Tuning a minibinder against SdhE

The target is the FAD assembly factor SdhE from Vibrio vulnificus.

Target sequence: MYTTEEKARIRWACRRGMLELDVVVMPFFEECFDKLSEQEQRDFVSLLECDDPDLFTWVMGHGRSENLGHASMVDKIVAHNLSKVR

Starting binder sequence: ESREERLWRAFRRHKRRYRRLKRNPGRAGGREIRRARNSALFFLALLEPRAAGNPELARAVRRQRRRL

Predicted starting complex, target first:
Amino acid sequence: MYTTEEKARIRWACRRGMLELDVVVMPFFEECFDKLSEQEQRDFVSLLECDDPDLFTWVMGHGRSENLGHASMVDKIVAHNLSKVR
Amino acid sequence: ESREERLWRAFRRHKRRYRRLKRNPGRAGGREIRRARNSALFFLALLEPRAAGNPELARAVRRQRRRL
């Protein structure tokens, strides 16, 4: 479980400064993070520690992380953003 | 800047890259050109849900998709 203060820091980490990442990462955090399992929350936080070029590569579908937790989390981020018609 | 405006900016960035590579590839291979096109399409796909109930946006998205 993450405290309010810890989530504020995670929220700041979602601000990558890269347009392509900011438009998918922050909305996922705001709309999904609290609904994730504890393990999924840890995977998301760990994913944010990766470098922006890697995150970009994975989010855009140009490659896949060898870390299975990161790869699964990227899939969730992308799927969420594509499904928002509902 | 709204999320919609940022999504359009992201789309235009990758469409411009795609058009530039198509016109004058230099050392870029087919994979790089396809990635630029697919990146532009990705941001159009992100705009599509936001077009529900907004006919002007929906038409703009459809128009851009046809041009890719």

Every structure described here, and every gain, loss or lack of change, is a computational estimate rather than a measurement.

Problem: What does P49→L, in the binder's second helix, do to the starting design?

Solution: The mutant is far less likely to bind, by the model. Proline rests against target K84 and V85, whereas with leucine the binder cannot be placed reliably. Proline's rigid ring may set a local shape that leucine cannot hold.

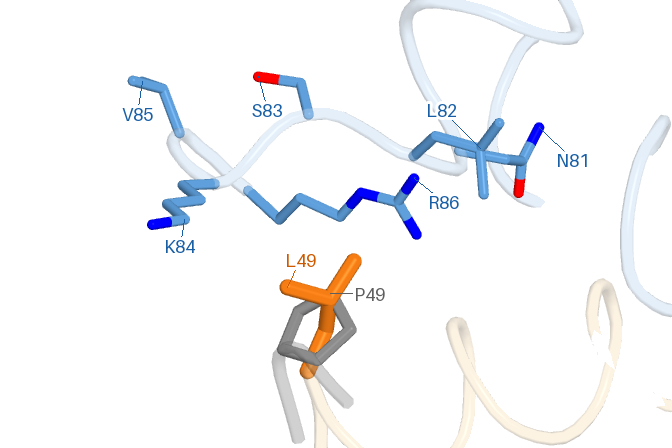
P49→L beside target K84 and V85, with the old side chain gray, the new one orange and target residues blue. Each close-up shows one of several predicted models, with close polar atoms joined by dashes; the description keeps to bonds found in a majority of the models.

Problem: How does R6→Q, in the binder's first helix, fare?

Solution: The model finds binding more likely, and this becomes the running best. Arginine touches target L19, while glutamine meets both L19 and V23, so a shorter, uncharged side chain may suit this hydrophobic patch. Elsewhere, binder R3 trades its hydrogen bonds to target N81 and the V23 backbone for packing against V23, and binder F42 reaches target V78.

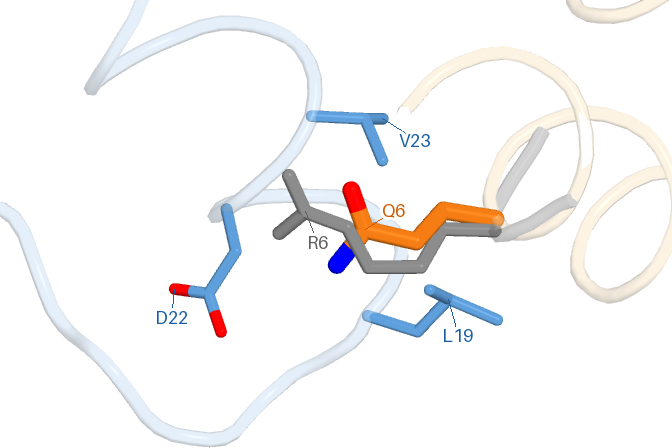
R6→Q near target L19, D22 and V23.

Problem: What happens with F42→S in the binder's second helix?

Solution: Predicted binding becomes far less likely. Phenylalanine nestles against target V59, M60 and V78, and the serine mutant has no dependable bound arrangement. A small polar side chain probably leaves that greasy surface uncovered.

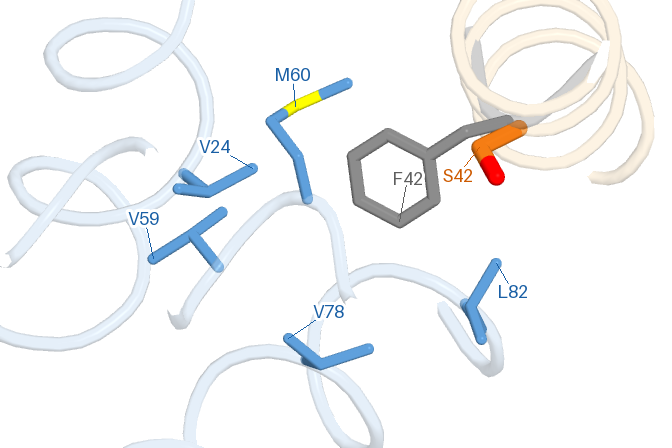
F42→S overlaid on the earlier design's pose, with target V59, M60 and V78.

Problem: And F42→E at the same position?

Solution: This mutant is also much less likely to bind, by the model, which cannot settle on a complex. Glutamate would bring a charge to the nonpolar target side chains that the ring covers, where shedding its water is presumably costly.

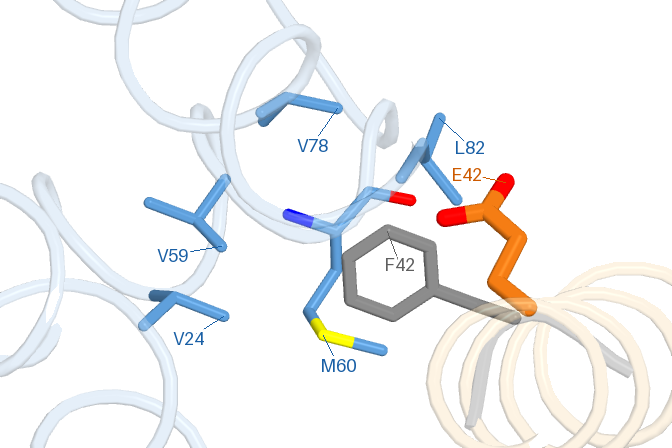
F42→E overlaid on the earlier design's pose, among target V59, M60 and V78.

Problem: What comes of S39→D, a turn earlier in the binder's second helix?

Solution: The modelled chance of binding rises, and the replacement joins Q6 in the running best. Aspartate keeps serine's hydrogen bond to target H62 and adds contact with M60. Its carboxylate may be a better partner for the histidine. Binder L46 also gains target V24, although binder R35 loses its hydrogen bond to the H62 backbone.

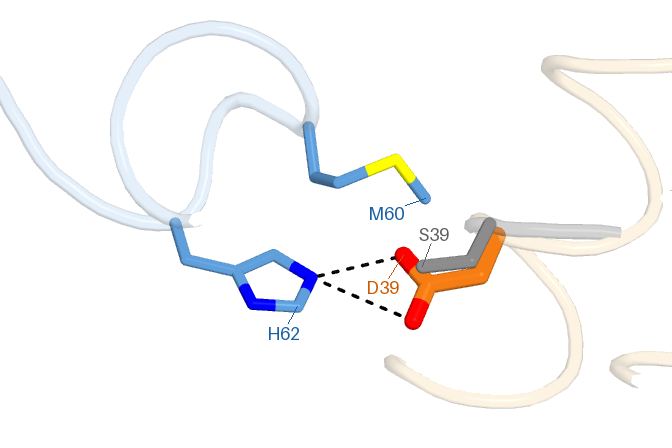
S39→D with target M60 and H62.

Problem: How does the binder respond to F42→Y?

Solution: By the model, it is about as likely to bind as the running best, so F42 stays. Tyrosine keeps target M60 and exchanges packing against V59 and V78 for a hydrogen bond to the V59 backbone. The gain and loss may roughly cancel.

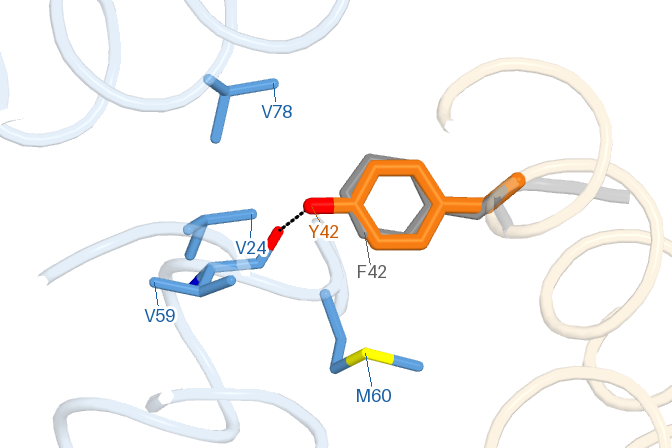
F42→Y beside target V59, M60 and V78.

Problem: What is the effect of R3→L, near the start of the binder's first helix?

Solution: The mutant is predicted to be more likely to bind and becomes the running best, carrying Q6 and D39 along. Leucine touches target V23 and P27 as arginine does, plausibly a better match for these nonpolar residues. Other changes may contribute: binder F43 meets target V23, and binder R50 gains a salt bridge to target E31 and a hydrogen bond to N81 while escaping the like charge of K84.

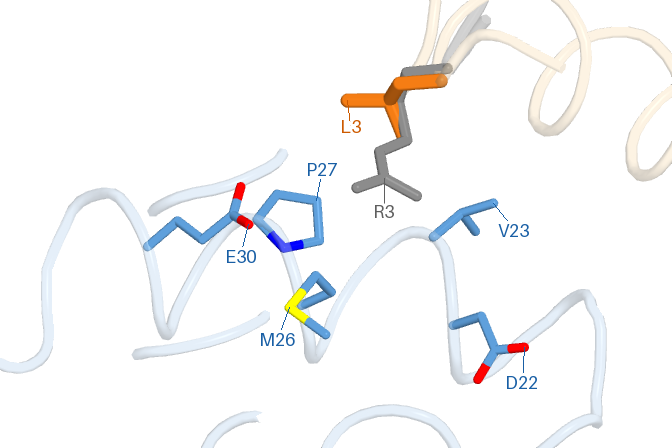
R3→L near target V23, M26 and P27.

Problem: What does R13→Y do, further along the binder's first helix?

Solution: The computed likelihood of binding hardly moves, and R13 is kept. Arginine lies against target L19 and E20 and forms a salt bridge with E20, while tyrosine only grazes E20. The salt bridge seems to matter less than its appearance suggests.

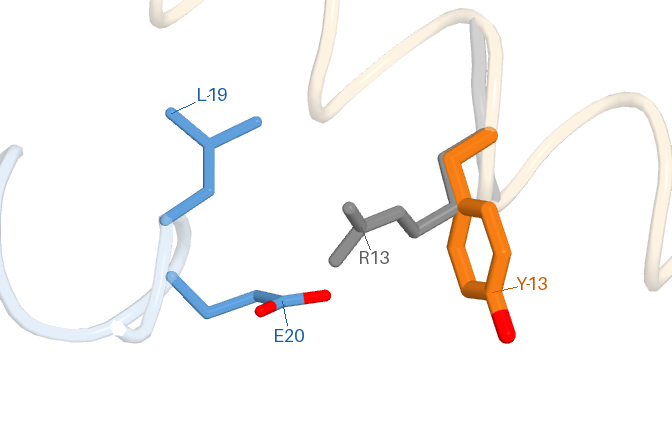
R13→Y with target L19 and E20.

Problem: What about H14→A, next door on the binder?

Solution: The model sees no real difference, and the running best stands. Histidine touches target E20 and hydrogen-bonds to it, whereas alanine makes no lasting contact. Binder F43 also loses target V23. These interactions appear dispensable here.

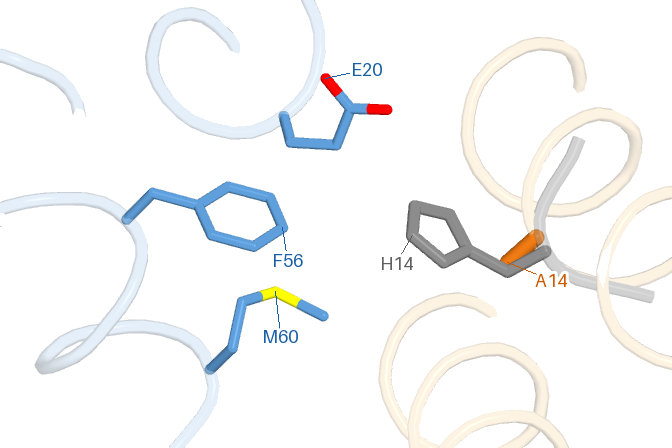
H14→A near target E20, F56 and M60.

Problem: How does the binder fare with R13→N?

Solution: Binding is about equally likely in the prediction, so the replacement is not adopted. The shorter asparagine gives up the salt bridge to target E20 and merely brushes L19. Binder R50 also parts from target R86, losing both a contact and a possible repulsion.

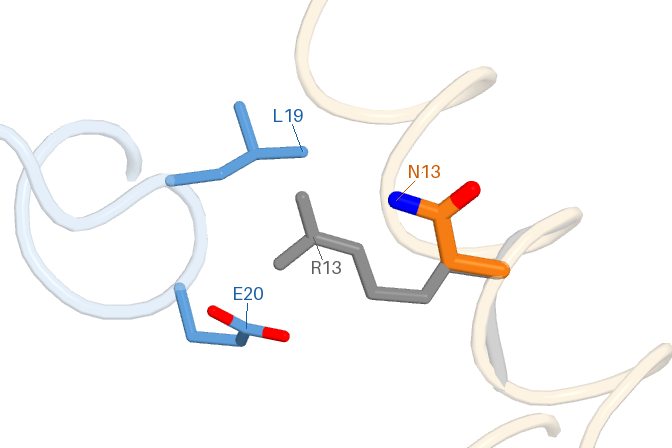
R13→N beside target L19 and E20.

Problem: What follows from F42→I in the binder?

Solution: The predicted chance of binding drops steeply. Where phenylalanine covers target V59, M60 and V78, isoleucine yields no trustworthy complex. Being hydrophobic is apparently not enough, and isoleucine's branch next to the backbone may fit the site or the helix poorly.

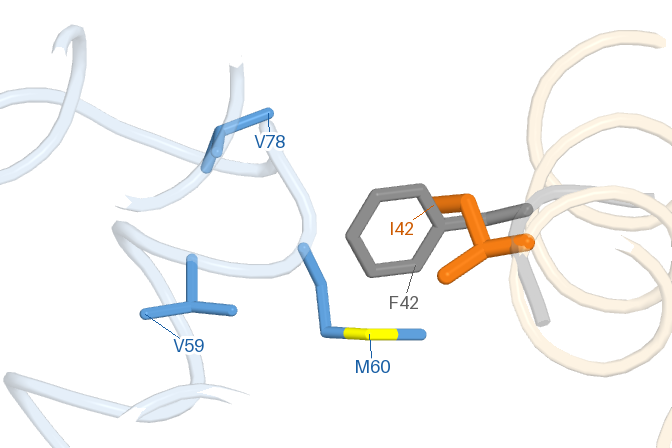
F42→I with target V59, M60 and V78.

Problem: How does F42→L compare with the running best?

Solution: It is roughly as likely to bind, by the model, and F42 remains. Leucine holds on to target M60 while losing V59 and V78. Since it matches isoleucine in size but branches further out, shape probably separates the two.

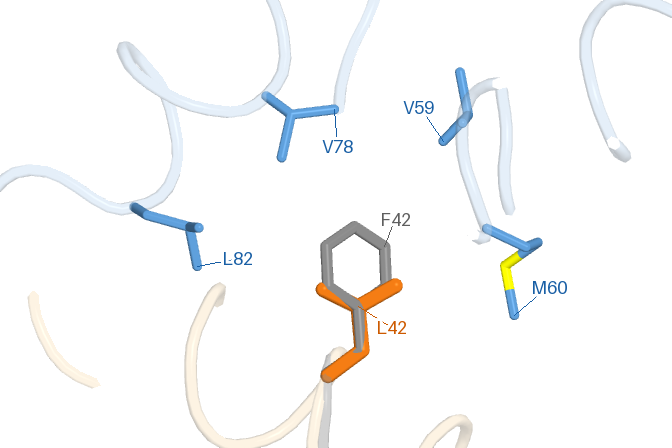
F42→L among target V59, M60, V78 and L82.

Problem: What does Q6→F do in the binder's first helix?

Solution: The model rates binding far less likely. Glutamine sits against target L19 and V23, but the phenylalanine mutant finds no convincing placement. Although the patch is hydrophobic, a broad, rigid ring may not fit where flexible glutamine or arginine can.

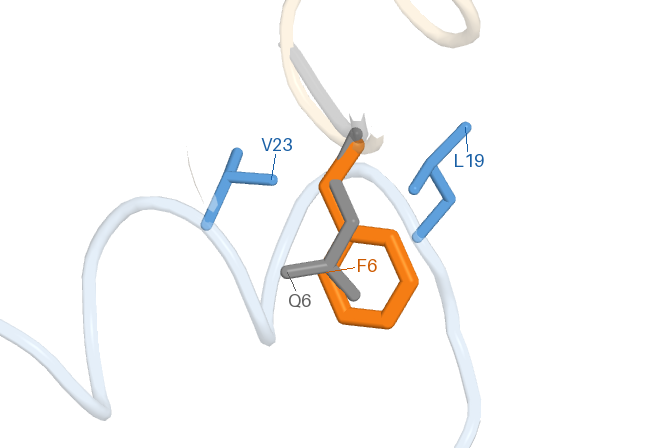
Q6→F beside target L19 and V23.

Problem: What happens when the binder takes R13→I?

Solution: The predicted odds of binding stay level, and the running best is unchanged. Isoleucine only skims target L19 and lacks arginine's salt bridge to E20. With aromatic, polar and aliphatic replacements all tolerated, this position seems to contribute little.

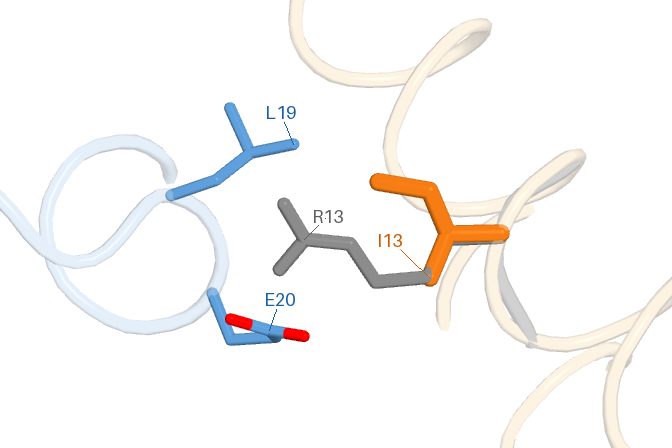
R13→I near target L19 and E20.

Problem: And R9→L, a turn earlier on the same binder helix?

Solution: The mutant is neither clearly more nor less likely to bind, by the model, so R9 stays. Arginine leans on target L19, which leucine scarcely reaches, and binder R50 loses contact with target R86. Leucine may be too short to profit from its nonpolar neighbor.

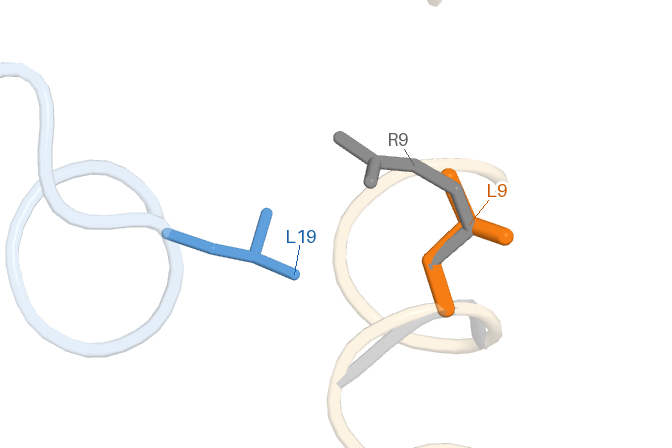
R9→L with target L19.

Problem: What does Q6→R, restoring the binder's original residue, do now?

Solution: Computed binding is about as likely as before, and Q6 is retained. Arginine keeps target L19 but loses V23. Glutamine's earlier advantage thus does not reappear, perhaps because the design now carrying L3 and D39 depends less on it.

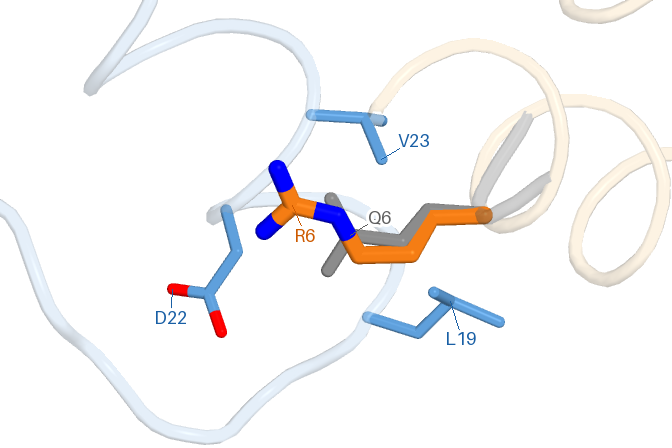
Q6→R near target L19, D22 and V23.

Problem: How does L46→E, in the binder's second helix, turn out?

Solution: Binding becomes much less likely, according to the model. Leucine fits against target V24, N81 and L82, while glutamate leaves the binder without a reliable position. A charge is probably unwelcome on this largely hydrophobic surface.

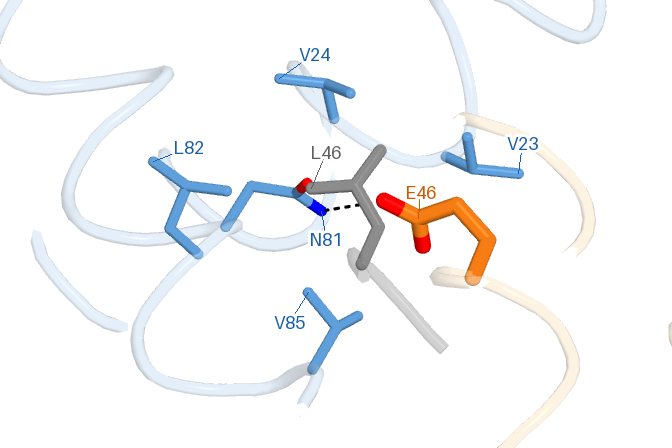
L46→E beside target V24, N81 and L82.

Problem: What is the result of H14→Q in the binder?

Solution: The mutant is less likely to bind, by the model, and H14 stays. Glutamine preserves the contact and hydrogen bond with target E20, but other residues shift. Binder F42 moves from target V59 and V78 to V24 and L82, binder R13 loses target L19, and binder R50 nears the like charge of target K84. Since alanine is tolerated here, these shifts may explain the decline, which the local contacts do not.

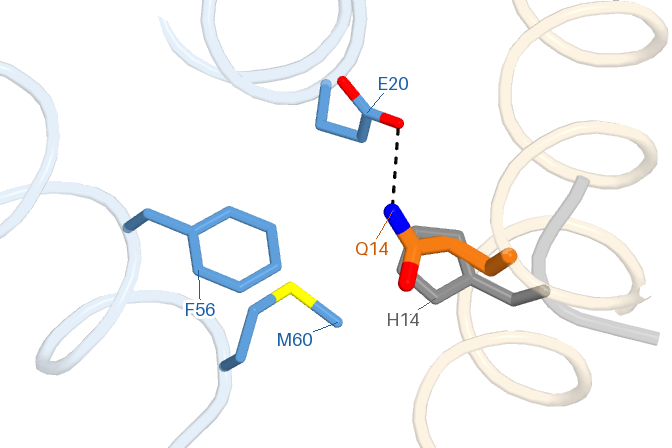
H14→Q with target E20, F56 and M60.

The best design overall combines R3→L, R6→Q and S39→D, and is predicted to be far more likely to bind than the start, with a confidently modelled interface.

Final binder sequence: ESLEEQLWRAFRRHKRRYRRLKRNPGRAGGREIRRARNDALFFLALLEPRAAGNPELARAVRRQRRRL

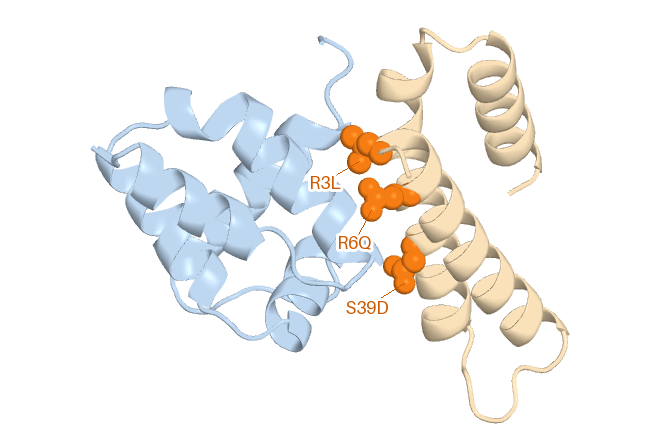
The whole final complex, with the target pale blue, the binder pale orange and side chains that differ from the start as orange spheres.

Against SdhE, the predictions favor a binder whose second helix covers the target's hydrophobic surface. Binder position 42, facing target V59, M60 and V78, wants phenylalanine, tyrosine or leucine, and fares badly with serine, glutamate or isoleucine. Binder L46 and P49 are worth keeping, though the evidence is limited to avoiding glutamate at 46 and leucine at 49.

Around that core, the model prefers aspartate to serine at binder position 39, beside target H62, and leucine to arginine at position 3, against target V23 and P27. Binder position 6 suits flexible glutamine, or arginine in the final context, but not phenylalanine. Binder positions 9 and 13 tolerate the replacements tried, and 14 accepts histidine or alanine, though glutamine is best avoided. Overall, a well-shaped hydrophobic fit appears to count for more than any single polar bond to target E20.